Tuning a nanobody against a Desulfosporinus protein

The target is a DUF1659 domain-containing protein from Desulfosporosinus, or possibly one domain of it: MSVQSIPLNSALVVVYQAGLTALGAPIKKQKSLNYLRFDASDQALHDAAHTLFGLSQNPVVEVLNRKTFELIEE

The starting binder is a 114-residue nanobody: QVQLQESGGGLVQAGGSLRLSCAASGSDTSDKAMGWYRQAPGKQREFVAISSGGVIIYAGSVKGRFTISRDNAKNTVYLQMNSLEPEDTAVYYCNVYIGGRNYWGQGTQVTVSA

This is the structural model for those sequences.
């Protein structure tokens, strides 16, 4: 018996700077868009994040591609 | 420099349909993220739909009723709007992300009467 990983989906996670602390350090927050196609390309996700935040006053800090797998026994 | 021109807006009764078009010129947009936003009177501009390399994302309020699509040969993105409600009344804006910048059209008015 072996364990297989089955691709399920991707999530687009956008980390953005939402302000500064009282001491001037960046405050970071996340926005996640879950249940995207697993085979979404990194370029497509990157560009989607910058489009989504195109009106935002909060700068994008990082864009993450978070993939979900199901582990099953065969 | 890329320019975007929206069209297809108008007056429609609740339950009706409209198809918006956004023609891009000045740059090929086939491999670029394009999207639709809207702004109702007295409200902030809000996200409606995004198409990027086969990744399609909708705002929850329009999912199942609106469909974004593209015709790359015409350098154009579409928004098919079905089952329209008065709350969908807004100016609809197209955008594209190219070279680290977002570019916007001037918008097209959609009005949904009760």
């Amino acid at each position: 018996m072996s364990v297989q990983s089955i691709p399920l989906n991707s999530a687009l996670v956008v980390v953005y700077q939402a302000g500064l602390t009282a001491l001037g350090a960046p405050i970071k927050k996340q926005k996640s868009l879950n249940y995207l196609r697993f085979d979404a390309s990194d370029q497509a996700l990157h560009d989607a994040a910058h489009t989504l935040f195109g009106l935002s006053q909060n700068p994008v800090v990082e864009v993450l591609n978070r993939k979900t797998f199901e582990l099953i026994e065969e | 420099q890329v320019q975007l021109q929206e069209s297809g807006g108008g007056l429609v009764q609740a339950g009706g349909s409209l198809r918006l078009s956004c023609a891009a010129s000045g740059s090929d947009t086939s491999d670029k993220a394009m999207g639709w936003y809207r702004q109702a009177p007295g409200k902030q501009r809000e996200f409606v739909a995004i198409s990027s390399g086969g990744v399609i994302i909708y705002a929850g309020s329009v999912k199942g009723r609106f469909t974004i699509s593209r015709d790359n040969a015409k350098n154009t993105v579409y928004l098919q709007m079905n089952s329209l409600e008065p709350e969908d009344t807004a100016v609809y804006y197209c955008n594209v992300y190219i070279g680290g910048r977002n570019y916007w059209g001037q918008g097209t008015q959609v009005t949904v009467s009760a």

The site centres on a target helix running from A44 to F53, with neighbouring loops and strands. The nanobody's binding loops, CDR1 to CDR3, all meet this helix, while its framework residues Y37, R45, F47 and W104 gather around target L52 and L55. Numbering is sequential along each chain and follows no antibody scheme.

All structures and outcomes here are computed, not measured, with each effect judged by comparing modelled interfaces. Every candidate is built on and compared with the baseline, the best design so far.

1. Binder N102, in CDR3, hydrogen-bonds to the backbone of target H50. What does the longer amide of N102->Q do? Result: The substitution is predicted to be harmless, and the baseline stays. Q102 keeps the bond and also reaches target G54, to no clear benefit.

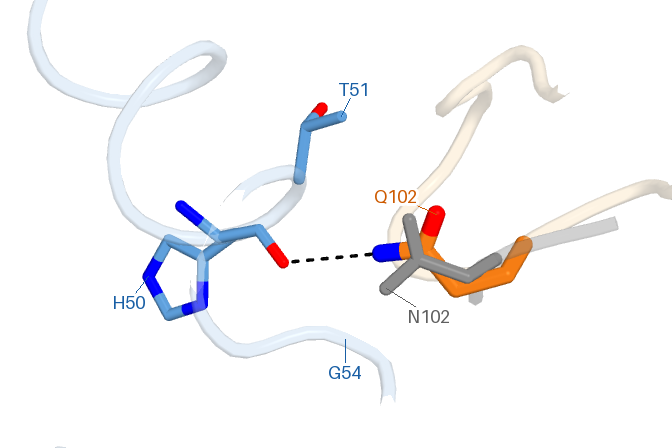
N102->Q beside target H50, T51 and G54, with the old side chain gray, the new one orange and the target's residues blue. These views use one predicted model apiece and draw its polar contacts as dashes; the text counts only contacts that most of the models share.

2. Binder Y97, also in CDR3, lies against target D47 and H50. How does Y97->V fare? Result: It is predicted to be very harmful. No reliable binding arrangement emerges, perhaps because valine is too short to cover this part of the helix.

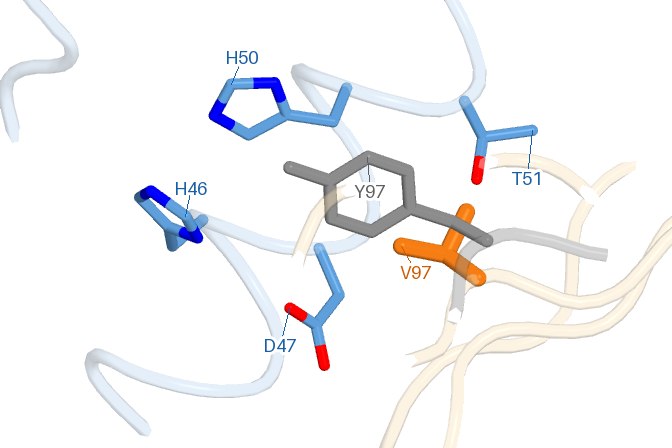
Y97->V with target H46, D47, H50 and T51.

3. In CDR2, binder S52 touches target A44 and A48 and hydrogen-bonds to the A44 backbone. What happens with S52->G? Result: The prediction is harmful, and the nanobody's placement becomes uncertain. Glycine has no hydroxyl to offer the target backbone and may also loosen the loop.

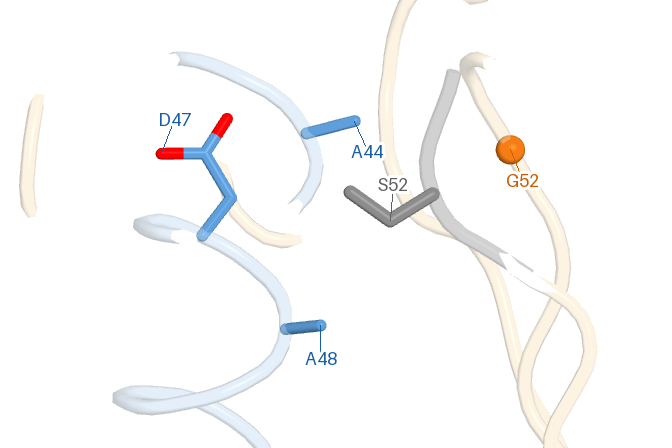
S52->G with target A44, D47 and A48.

4. Binder A33, in CDR1, rests on target D47. What comes of adding a hydroxyl through A33->S? Result: This is predicted to be helpful, and S33 joins the baseline. Serine keeps the D47 contact and hydrogen-bonds to target T51, so it probably earns its place by adding a polar interaction with little extra bulk.

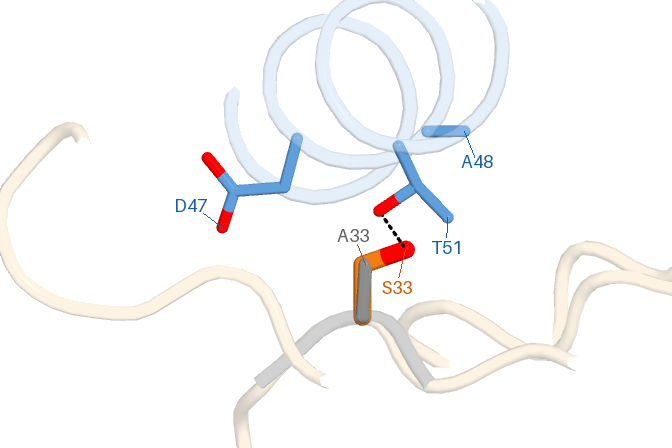
A33->S with target D47, A48 and T51.

5. Binder N102 still bonds to the backbone of target H50. What if N102->L makes it nonpolar? Result: The candidate is predicted to be helpful and becomes the baseline. Leucine gives up the bond and settles against target T51 and G54. Nonpolar contact may be worth more here than an amide's hydrogen bond, for which water competes.

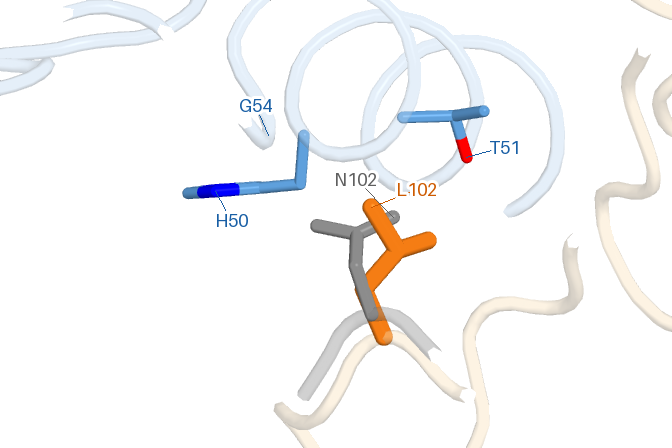
N102->L with target H50, T51 and G54.

6. Binder G54, in CDR2, hydrogen-bonds through its backbone to target R37. What does G54->L do? Result: A helpful effect is predicted, and L54 is carried forward. The bond gives way to contacts with target R37, D39 and A40, while binder V55 shifts from target A40 to A44 and A48. Fuller coverage of the loop and helix is the likely benefit.

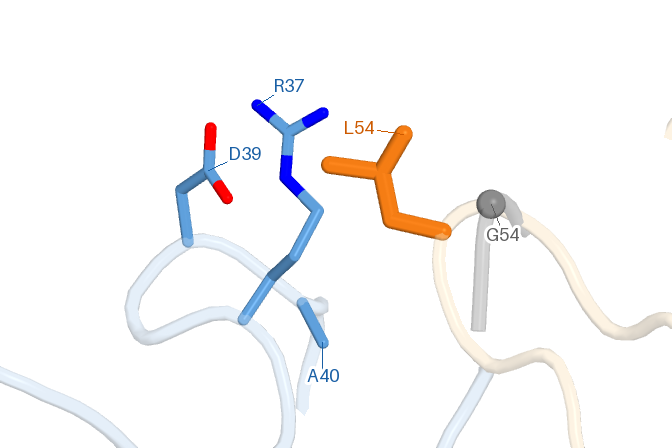
G54->L with target R37, D39 and A40.

7. Binder S52 offers its hydroxyl to the backbone of target A44. How does the acidic S52->D compare? Result: It is predicted to be strongly harmful, with no dependable model of the complex. Charged aspartate cannot donate a hydrogen bond, and nearby target D47 may repel it.

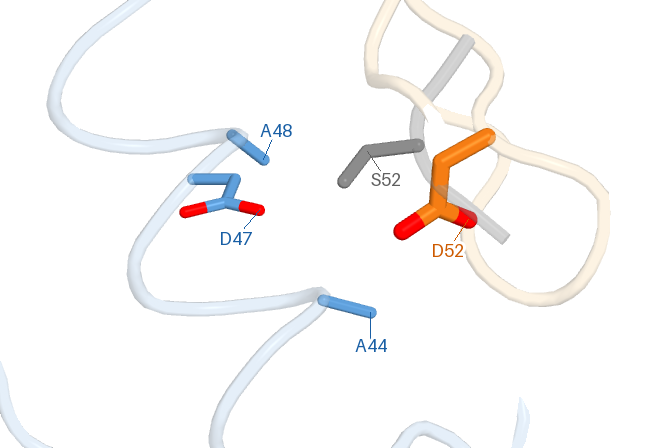
S52->D with target A44, D47 and A48.

8. Binder S33 touches target D47 and bonds to T51. What if S33->Y puts its hydroxyl on an aromatic ring? Result: The predicted effect is very harmful. The nanobody has no settled position, plausibly because the ring cannot fit so close to the helix.

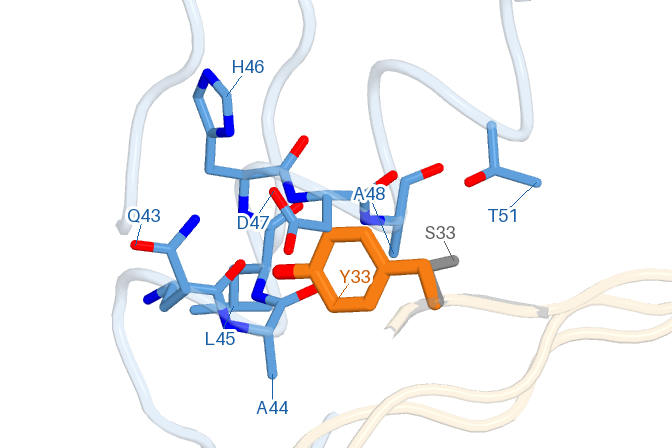
S33->Y laid onto the earlier design's pose, with target Q43 through A48 and T51.

9. Binder I57, in CDR2, contacts target L33 on a strand. What follows from I57->P? Result: This substitution is predicted to be harmful. Proline still touches L33, so the contacts do not explain the loss, though its rigid backbone might contribute.

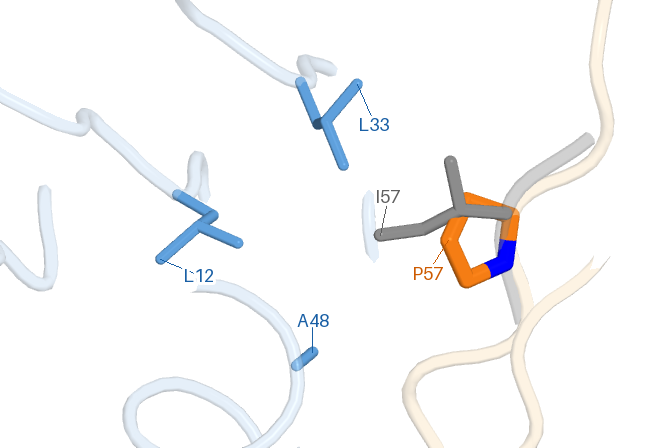
I57->P with target L12, L33 and A48.

10. Binder S33 and S52 hydrogen-bond to target T51 and A44, respectively. What do S33->T and S52->W do together? Result: The pair is predicted to be severely harmful and leaves the binding arrangement unclear. Crowding by tryptophan is a reasonable suspect, but the two effects cannot be separated.

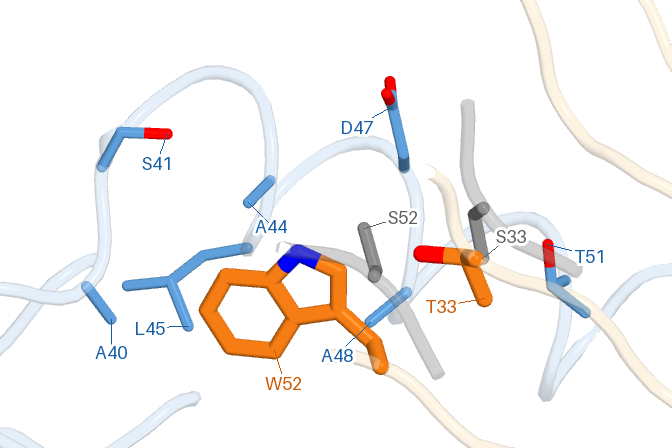
S33->T and S52->W with target residues including A44, D47, A48 and T51.

11. Binder S33 sits against target D47 and T51. How does the nonpolar S33->L fare? Result: It is predicted to be very harmful, with no trustworthy placement. Leucine cannot bond to T51, but neither could the original alanine, so bulk is probably the larger problem.

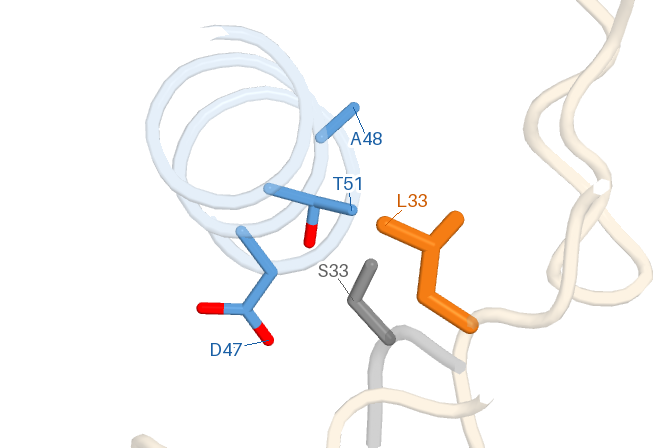
S33->L with target D47, A48 and T51.

12. Binder S52 nestles against target A44 and A48. What about the neutral, polar S52->N? Result: A strongly harmful effect is predicted, and the complex is poorly defined. Asparagine can donate hydrogen bonds, which suggests that serine's size and geometry matter too.

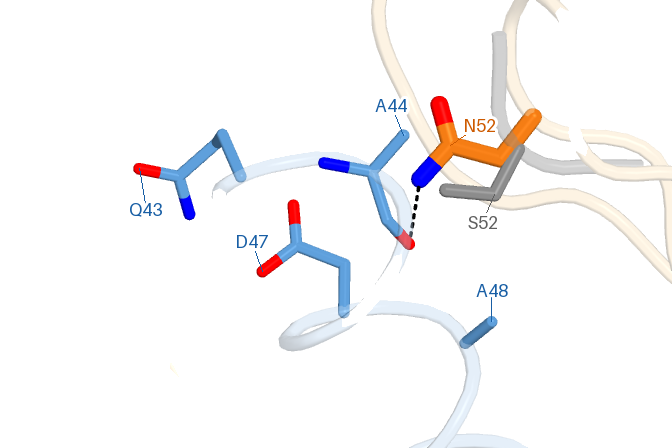
S52->N with target Q43, A44, D47 and A48.

13. Binder N95, in CDR3, only grazes target T51. What does the larger N95->F bring? Result: The candidate is predicted to be harmful. Phenylalanine does lie against T51, so contacts alone do not account for this. The ring may disturb its neighbours.

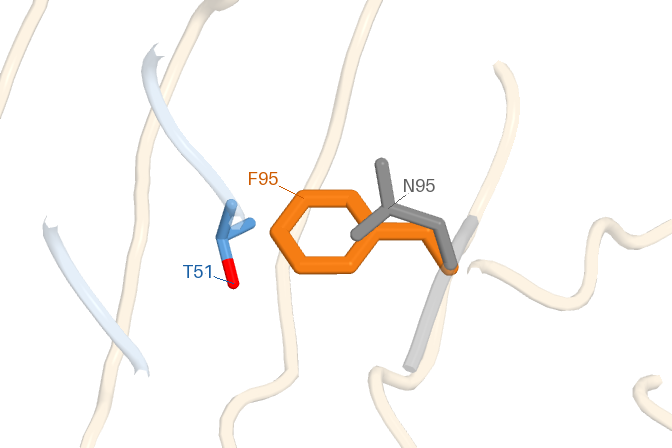
N95->F with target T51.

14. Binder L54 covers target R37, D39 and A40. What happens when L54->R adds a positive charge? Result: It is predicted to be harmless, and the baseline keeps leucine. Arginine touches target R37 and D39 and forms a salt bridge with D39, but repulsion from R37 may cancel that gain.

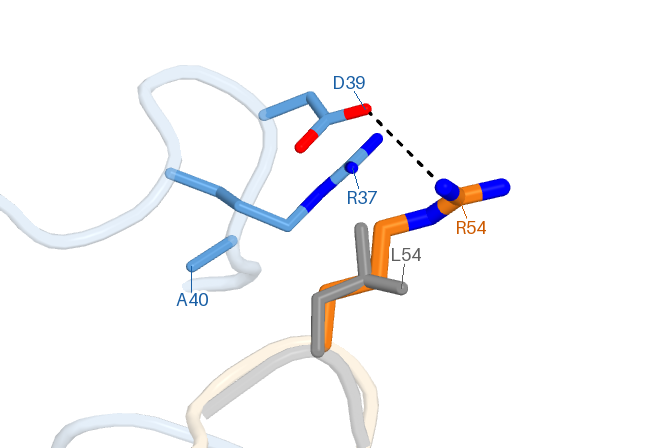
L54->R with target R37, D39 and A40.

15. Binder I50, in CDR2, touches target A48, T51 and L52, while binder Y97 lies on target D47 and H50. How do I50->V and Y97->R fare together? Result: The combination is predicted to be helpful, and both enter the baseline. R97 forms a salt bridge with D47 and still meets H50, while V50 loses touch with L52. Elsewhere, binder Y37 gains a hydrogen bond to the backbone of target G54, and binder L102 leaves target T51. The charge pairing is a plausible reason, although neither substitution is tested alone.

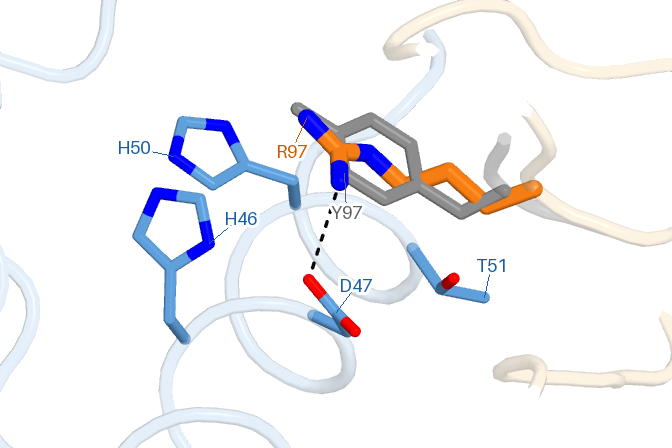
Y97->R with target H46, D47, H50 and T51.

16. Binder S33 bonds to target T51, and binder R97 pairs with target D47. What do S33->H and R97->S do? Result: Together they are predicted to be very harmful, yielding no reliable complex. Histidine may crowd the helix and serine cannot form the salt bridge, so either or both could be responsible.

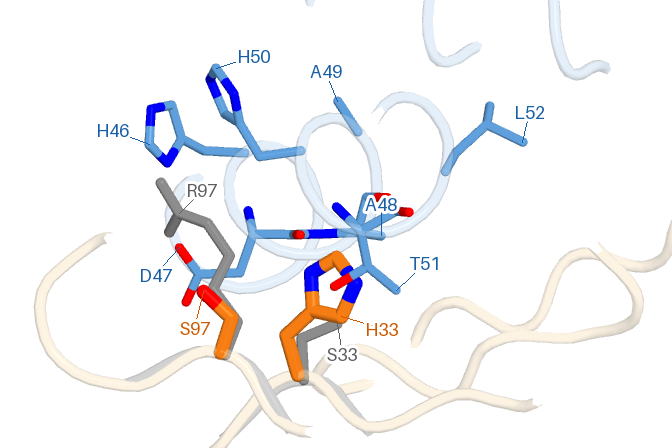
S33->H and R97->S laid onto the earlier design's pose, with target H46 through L52.

The best design is candidate 15, which carries A33->S, I50->V, G54->L, Y97->R and N102->L. It is predicted to be far better than the start, and its interface is modelled with confidence.

Its sequence is: QVQLQESGGGLVQAGGSLRLSCAASGSDTSDKSMGWYRQAPGKQREFVAVSSGLVIIYAGSVKGRFTISRDNAKNTVYLQMNSLEPEDTAVYYCNVRIGGRLYWGQGTQVTVSA

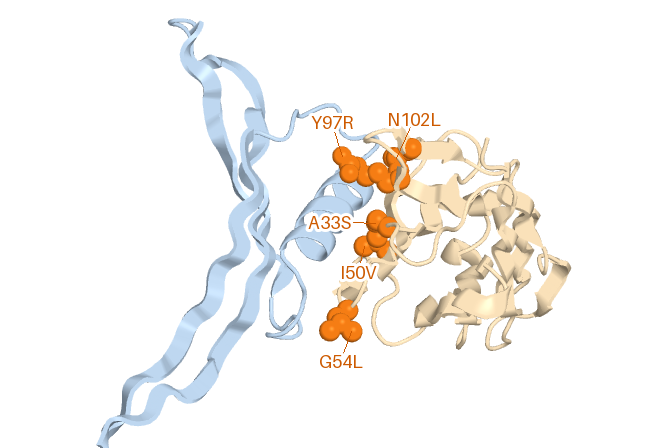
The final complex, with the target pale blue, the binder pale orange and the side chains that differ from the start as orange spheres.

Against this target, the predictions favor small hydrogen-bonding side chains close to the helix: serine at binder 33 for target T51, and serine at binder 52 for the backbone of target A44. Binder 97 appears to need reach toward target D47 and H50, with arginine doing best in the company of valine at binder 50.

Toward the ends of the helix, they favor leucine at binder 102 and a substantial side chain at binder 54, where leucine and arginine do about equally well. Binder V55 and I57 supply further nonpolar contact. Framework Y37, R45, F47 and W104 cover the region around target L52 and L55, though no candidate tests alternatives to them.

The predictions argue against bulk at binder 33, replacing binder S52, a short side chain at binder 97, proline at binder 57 and phenylalanine at binder 95.